Changing a minibinder against a Ktedonobacterales ribokinase

The target is ribokinase from Ktedonobacterales, possibly a single domain of it.

Target sequence: MSRQPDFLTLGHVTRDVQADGSFTLGGTVTFAAQTAYHLGLAVAVVTCADAEVARLLLEALPGIALQICPSPQTTTFANRYHEGFRTQYLYERAVDIVETDIPWIGVTALALFSLVL

Starting minibinder sequence: HRRRRALPFNPFKSDSGDSEEERREARELMLQTAIQILKLLIRRAPEGSEEFRKLTAAFAKFEQMAMSDEAGPMSEEEIWEFIDEVLEEVERNR

Predicted starting complex, target first:
Amino acid sequence: MSRQPDFLTLGHVTRDVQADGSFTLGGTVTFAAQTAYHLGLAVAVVTCADAEVARLLLEALPGIALQICPSPQTTTFANRYHEGFRTQYLYERAVDIVETDIPWIGVTALALFSLVL
Amino acid sequence: HRRRRALPFNPFKSDSGDSEEERREARELMLQTAIQILKLLIRRAPEGSEEFRKLTAAFAKFEQMAMSDEAGPMSEEEIWEFIDEVLEEVERNR
Repeated sequence: MSRQPDFLTLGHVTRDVQADGSFTLGGTVTFAAQTAYHLGLAVAVVTCADAEVARLLLEALPGIALQICPSPQTTTFANRYHEGFRTQYLYERAVDIVETDIPWIGVTALALFSLVL
Repeated sequence: HRRRRALPFNPFKSDSGDSEEERREARELMLQTAIQILKLLIRRAPEGSEEFRKLTAAFAKFEQMAMSDEAGPMSEEEIWEFIDEVLEEVERNR
């Protein structure tokens, strides 16, 4: 393996469930990766997700190296708007990312960890 | 030029649309994320290098955008286009 990323980010991709039952993908890890990519860096992401979300990420983020640890669930949030304020509910949580999920051994990359949620 | 890939749908965007507040919050998060990444890259770039010069020029433009009272809301696509345009400008101004 001779390819190394310039920027490595770790964190959970999320399902953000809308009021109509549809969802969007989110999570600080995906924003950070897309930003670093647009800045011209060789970007890698380490996350954990179910098969559906993994497929969507691979399709949506061509050009970003994705290491997706299989998880029975994807971290999932729903926002409910009630009487003029928002309540956020955590419905599901992916498995934790562990050191063995990171395949770039000895990489001196810039890392941004998602500390939210 | 810029790499462009259009999907039939964008899984990061709601079809029903986010509220104005949600778009403002997402835009602010994206700009602050870009600024933080640039700070980290500048810190490790050799002083006096071409990399350092380009990164600091881009950082100044992003800070200017983030601090503008007149900028108004920007969509995610507009922010990505802004990033690409700044980088192209910096590359041209050697």

All structures and binding outcomes described here were computed, and none was measured.

The first mutant changed the starting binder, its parent, by Arg3Lys, Lys13Ala and Asp84Glu. It was predicted to bind far worse and was dropped. In the parent, loop residue Arg3 had no stable contact, Lys13 grazed target Thr24, and Asp84 in helix 3 hydrogen-bonded to target His38. Glutamate's extra carbon might misplace that bond, but the mutant could not be positioned reliably on the target, so the cause remained unclear.

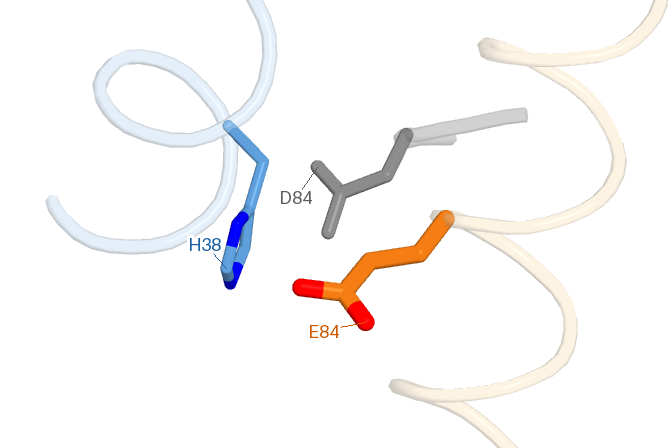
Asp84Glu near target His38, with the old side chain gray, the new one orange and target residues blue. Here and below, any dashes link polar atoms that lie close in one sampled model; the text follows the consensus of the predictions, so the two can differ.

Asp18Met, Ser19His and Ala26Arg came next. The trio was predicted to be beneficial and became the parent. None of the old residues had held a steady contact. Now, in the binder's loop, Met18 brushed target Gln18 and His19 packed on target Tyr81, while Arg26 in helix 1 lay against target Phe31. Histidine's ring and arginine's long, flat-tipped side chain both suit aromatic surfaces, which may explain the gain, though no change could be credited alone.

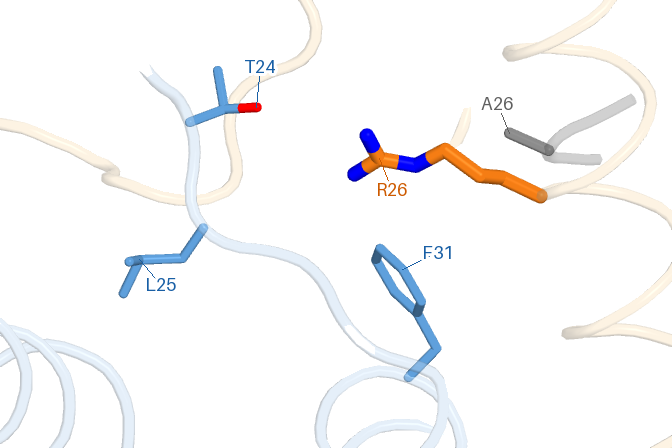
Ala26Arg with target Thr24, Leu25 and Phe31.

Glu21Pro, Arg26Gln and Leu41Gln, all in helix 1, were together predicted to be neutral, so the parent stayed. Pro21 gave up the glutamate's packing on target Tyr81, and Gln41 only skimmed target Leu41, which the leucine had packed against. Gln26 still reached target Phe31, suggesting that this contact did not need a positive charge. Binder Asp84 also lost its hydrogen bond to target His38 without an evident net cost.

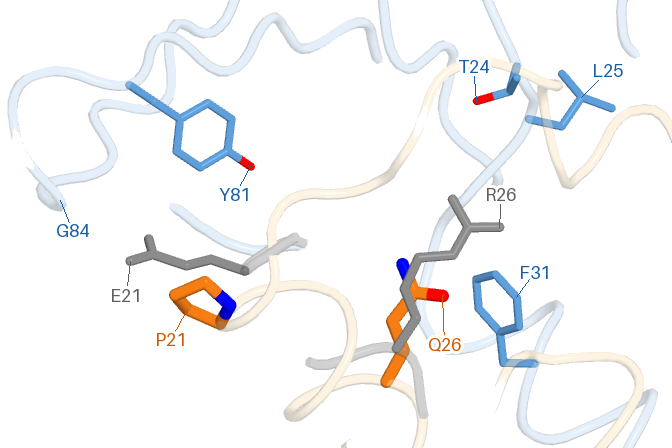
Arg26Gln and Glu21Pro with target Thr24, Leu25, Phe31, Tyr81 and Gly84.

A mutant carrying Phe12Tyr, Leu29Gln and Gln36Arg was predicted to destabilize the complex and was set aside. The binder's loop residue Phe12 had rested among target Leu25, Thr30, Gln34, Ala60 and Leu61. Tyr12 held none of these contacts, perhaps because its hydroxyl fitted poorly in a largely nonpolar patch. The binder shifted, and its Pro11 lost a backbone hydrogen bond to target Leu25. In helix 1, Gln29 kept target Phe31 but lost Thr28, and Arg36 gained only a glancing touch on target Leu112.

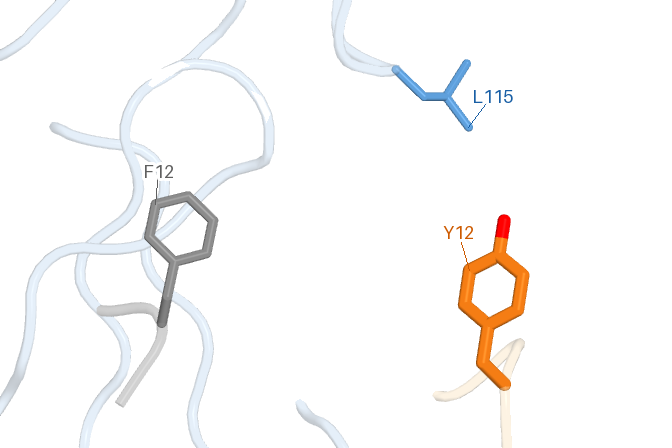
Phe12Tyr near target Leu115, with the old binder superimposed on the new pose.

Met30Ile was tried alone in helix 1. The model rated this mutant far more likely to bind, and it became the parent. Both side chains made only slight contact with target Phe31 and Thr35, so direct contacts hardly explained the result. Binder Phe12, however, now packed on target Phe31 as well. The stiffer, branched isoleucine may have helped settle helix 1 and the loop around that ring.

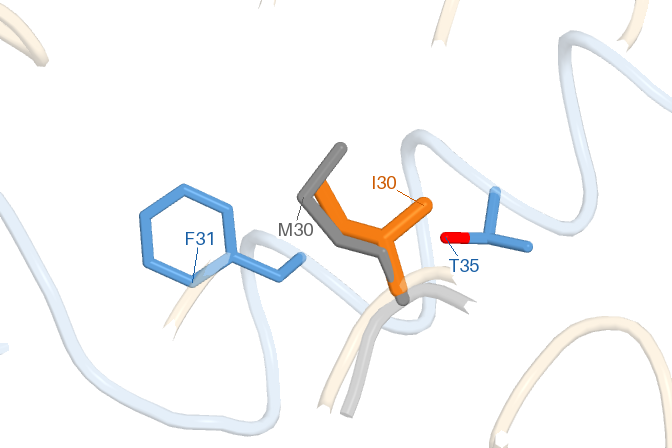
Met30Ile with target Phe31 and Thr35.

The combination of Phe12Leu, Glu25Asp and Leu87Ala was predicted to be deleterious, leaving the parent in place. Asp25 in helix 1 preserved the salt bridge to target Arg86, and Ala87 in helix 3 still packed on target Leu39. Leu12, by contrast, lost the phenylalanine's contacts with target Leu25, Thr30, Phe31 and Leu61. The pose moved, breaking the backbone bonding of binder Pro11 and Arg26 to target Leu25. Removing the ring seemed the likeliest cause.

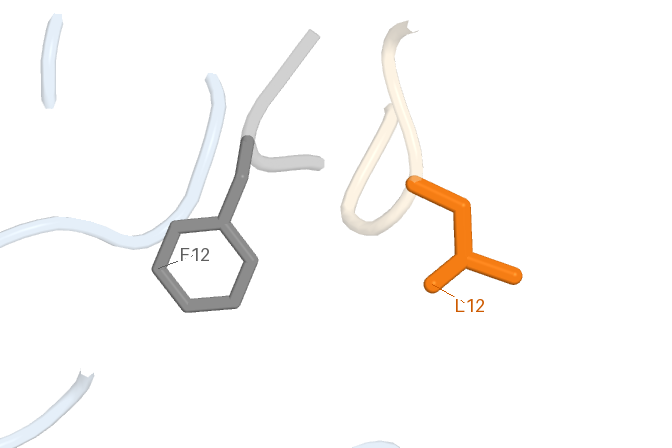
Phe12Leu, with the old binder superimposed on the new pose and no target residue near enough to draw.

Leu29Val and Leu41Ala shortened two side chains in helix 1. The pair was predicted to stabilize the complex and was carried forward. Val29 kept target Thr28 but released Phe31, and Ala41 traded packing on target Leu41 for a faint contact with Phe113. Elsewhere, binder Glu21 formed a salt bridge with target Arg86, and binder Glu22 hydrogen-bonded to target Asn79 and no longer sat near the like charge of target Asp16. Less bulk may have let the helix seat its acidic residues better.

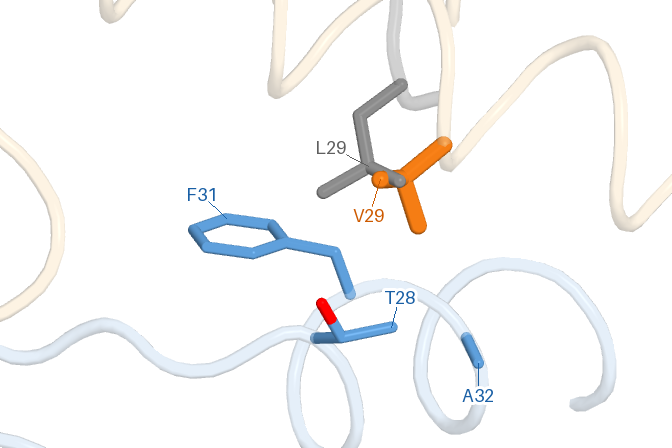
Leu29Val with target Thr28, Phe31 and Ala32.

With Arg4Lys, Ala6His and Phe12Leu in its loop, the next mutant was predicted to bind worse and was not kept. Lys4 lacked the arginine's packing on target His38, and position 6 made no lasting contact either way. Leu12 left the nonpolar patch for target Thr24. As the binder moved, its Leu7 and Pro8 engaged target Phe23, but its Pro11 lost target Leu25 and Ala60. The new loop contacts apparently did not replace the old ones.

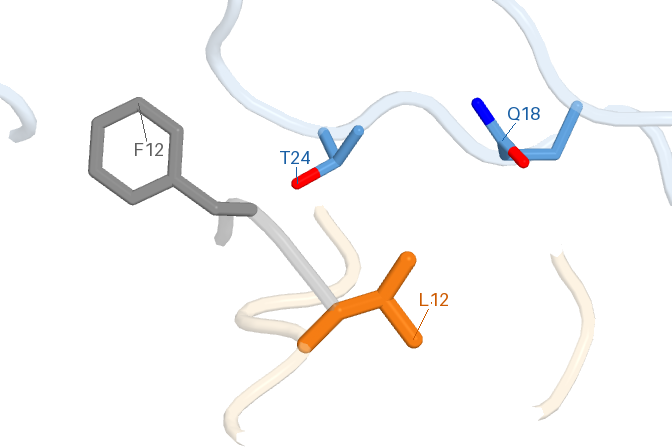
Phe12Leu near target Gln18 and Thr24, with the old binder superimposed on the new pose.

Another set of loop changes, Phe12Leu, Lys13Ser and His19Ser, was predicted to be highly damaging and was discarded. Leu12 packed on target Gln34, Ala60 and Leu61 but no longer on Leu25, Thr30 or Phe31, as if too small to span the patch. Ser13 lost a light contact with target Thr24. Ser19 kept packing on target Tyr81 and added a hydrogen bond to it, but binder Glu22 lost its own bond to that tyrosine. The binder's Pro11 backbone bond and Glu21 salt bridge also disappeared.

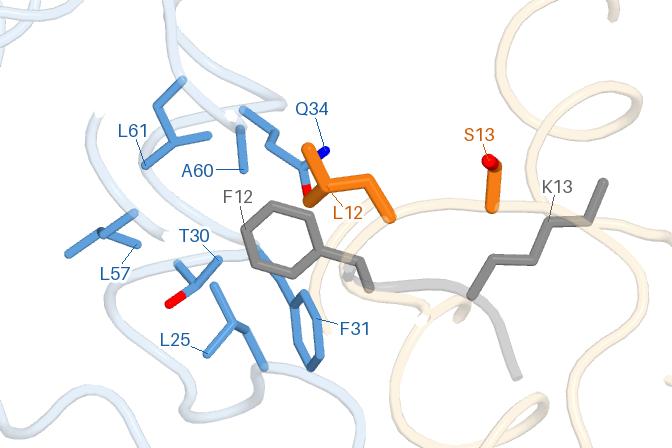
Phe12Leu and Lys13Ser with target Leu25, Thr30, Phe31, Gln34, Leu57, Ala60 and Leu61.

Glu51Phe, a single change in helix 2, was predicted to be deleterious, and the parent was retained. Neither residue touched the target consistently, although binder Phe62 stopped packing on target Leu39. Replacing a charged side chain with a large hydrophobic one may have disturbed the binder itself, but the contacts gave no clear explanation.

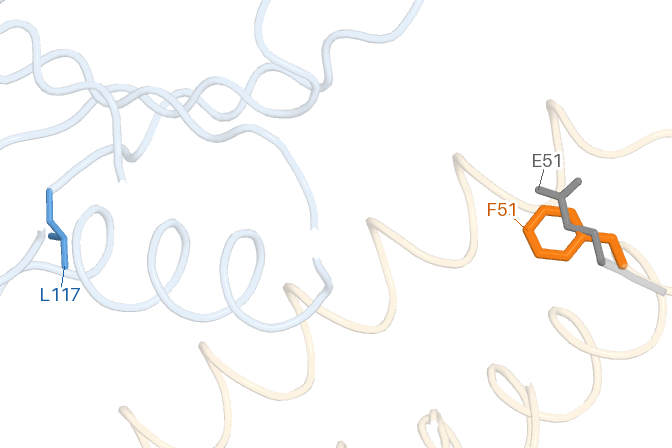
Glu51Phe near target Leu117.

Thr33His, alone in helix 1, made the binder far less likely to bind, by the model, and was rejected. Histidine packed on target Ala32 and Thr35 just as threonine had. However, binder Phe12 lost target Phe31, the Glu21 salt bridge broke, and binder Glu22 again approached target Asp16. The bulky ring probably kept the binder's helix from lying properly against the target's, with effects well beyond the changed position.

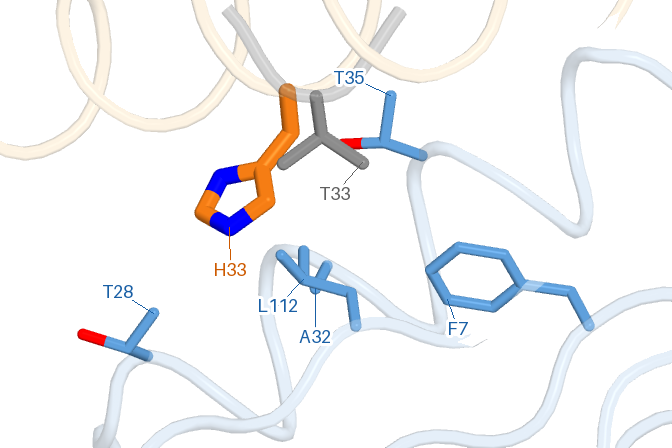
Thr33His with target Phe7, Thr28, Ala32, Thr35 and Leu112.

Pairing Pro11His with Thr33His was predicted to destabilize the complex severely, and the parent stood. Pro11 had packed on target Leu25 and Ala60 while bonding to the Leu25 backbone, whereas His11 merely grazed Ala60. His33 additionally reached target Phe113, but the pose shifted and the Glu21 salt bridge was lost again. Proline's rigidity may help shape the loop, though Thr33His alone had already caused a large drop.

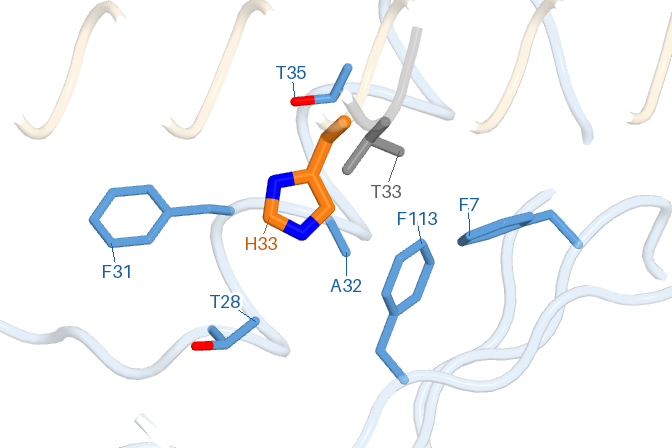
Thr33His with target Phe7, Thr28, Phe31, Ala32, Thr35 and Phe113.

Met18Val with Glu22Gln was predicted to be tolerated, with no clear gain, so the parent was unchanged. Val18, like the methionine, lightly touched target Gln18 and Thr24. Uncharged Gln22 exchanged hydrogen bonds to target Asn79 and Tyr81 for bonds to target Asp16 and Gln18, a plausible switch because an amide can donate to an aspartate. These bonds may have offset the loss of the binder's Pro11 backbone bond and Glu21 salt bridge in the altered pose.

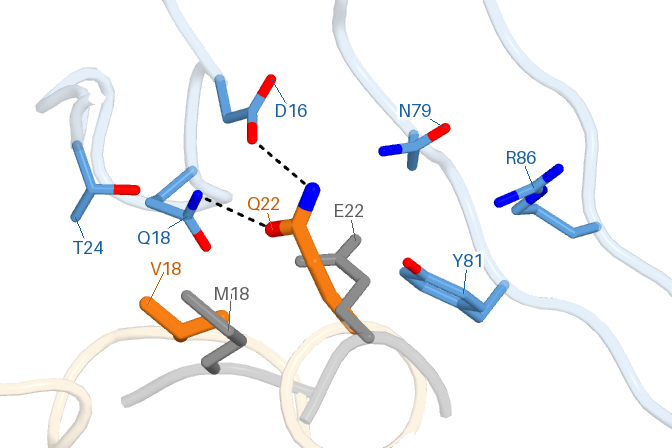
Glu22Gln and Met18Val with target Asp16, Gln18, Thr24, Asn79, Tyr81 and Arg86.

The following mutant combined Phe12Leu, His19Ser and Thr33Ser. It was predicted to bind much worse and went no further. Ser33 preserved the packing on target Ala32 and Thr35, but Ser19 scarcely reached target Tyr81, and Leu12 had no stable partner. The binder shifted and lost its Pro11 backbone bond, Glu21 salt bridge and Glu22 bond to target Asn79. The missing ring at position 12 was again a suspect, though either serine could have contributed.

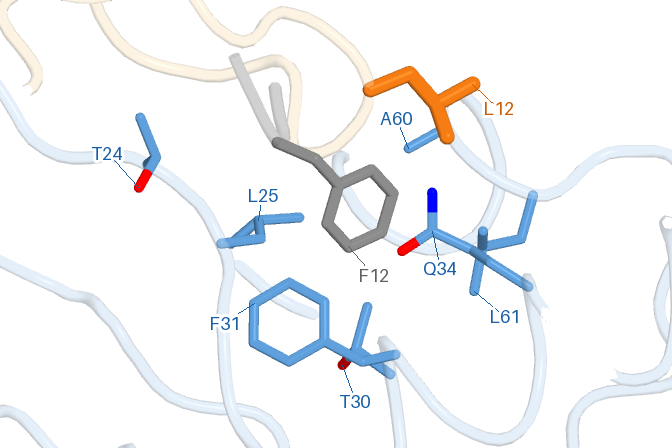
Phe12Leu with target Thr24, Leu25, Thr30, Phe31, Gln34, Ala60 and Leu61.

Arg4Ile in the loop and Leu38Ala in helix 1 were predicted to be damaging, and neither was adopted. Ile4 lost the arginine's packing on target His38, Ala38 lost a marginal contact with target Phe113, and binder Glu22 stopped packing on target Asn79. These modest losses did not identify which change mattered.

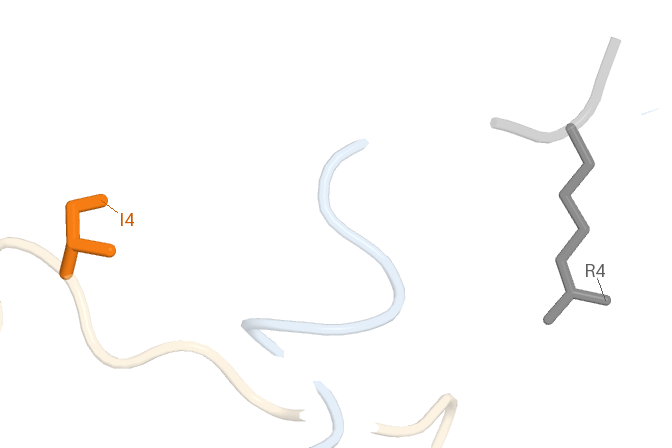
Arg4Ile, with the old binder superimposed on the new pose and no target residue near enough to draw.

Arg3Pro, Arg4Lys and Leu87Ala were then made together. They were predicted to be advantageous, and this mutant became the parent. Position 3 stayed clear of the target, Lys4 gave up target His38, and Ala87 still packed on target Leu39. The gain may have come from a shift in pose, which let binder Lys13 hydrogen-bond to target Gln18 and pack on Thr24, and brought binder Val29 onto target Ala32. Arg4Lys and Leu87Ala had each appeared in a poorer mutant alongside Phe12Leu, showing how a group's outcome can mislead about its members.

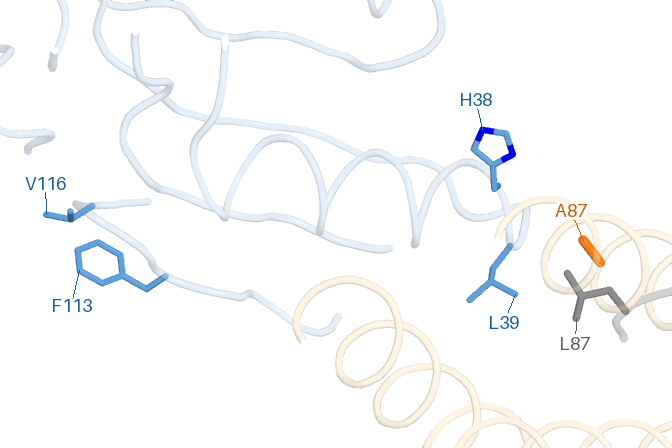
Leu87Ala with target His38, Leu39, Phe113 and Val116.

Pro11Arg, Phe12Tyr and Val29Thr gave a mutant predicted to bind far worse, and the parent was kept. Neither Arg11 nor Tyr12 held a steady contact, so the loop lost both its backbone bond to target Leu25 and the packing its two rings had supplied. Thr29 retained target Thr28 and Phe31 but not Ala32. The displaced binder also lost its Lys13 contacts and Glu21 salt bridge. Adding charge and polarity at a nonpolar patch probably dislodged the loop.

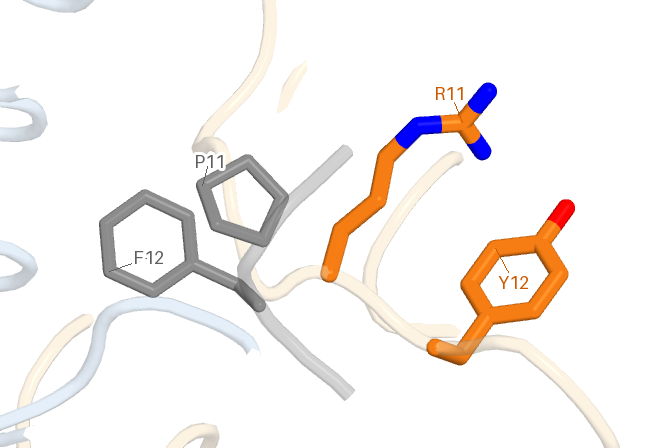
Phe12Tyr and Pro11Arg, with the old binder superimposed on the new pose and no target residue near enough to draw.

The best design thus carried Arg3Pro, Arg4Lys, Asp18Met, Ser19His, Ala26Arg, Leu29Val, Met30Ile, Leu41Ala and Leu87Ala. It was predicted to bind far better than the starting binder, with a confidently modelled interface.

Final sequence: HRPKRALPFNPFKSDSGMHEEERRERREVILQTAIQILKLAIRRAPEGSEEFRKLTAAFAKFEQMAMSDEAGPMSEEEIWEFIDEVAEEVERNR

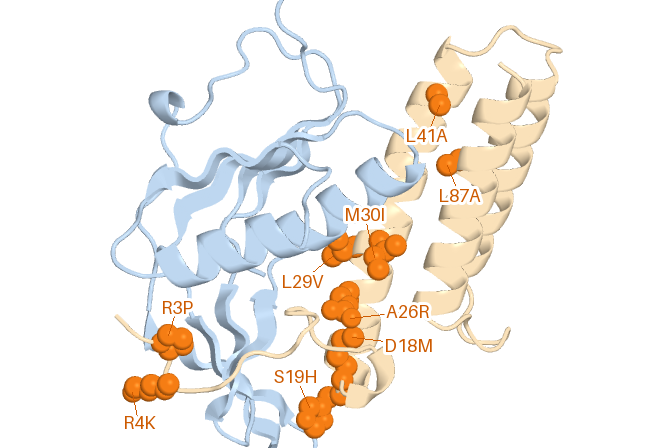
The final complex, with the target pale blue, the binder pale orange and side chains differing from the start as orange spheres.

Against this target, the predictions favor a loop with Pro11 bonded to the backbone of target Leu25 and Phe12 spread across target Leu25, Thr30, Phe31, Ala60 and Leu61. Every mutant replacing either residue fared worse, although those changes were never tried alone.

Along the target helix running from Thr28 to Leu39, they favor compact, branched side chains on binder helix 1: Val29, Ile30, Thr33 and Ile37. Isoleucine at position 30 was the clearest single gain, while a long side chain at position 26 covered target Phe31. From helix 3, binder Trp80, Ile83 and Asp84 met target His38, and alanine sufficed at position 87 against target Leu39.

At the polar edge, the favored design placed Glu21 and Glu25 against target Arg86, Glu22 by target Asn79 and Tyr81, His19 on target Tyr81, and Lys13 by target Gln18. Positions 21 and 22 appeared more forgiving than the loop's two rings. The predictions argue against leucine or tyrosine at binder position 12, a bulky ring at position 33, and phenylalanine in place of Glu51.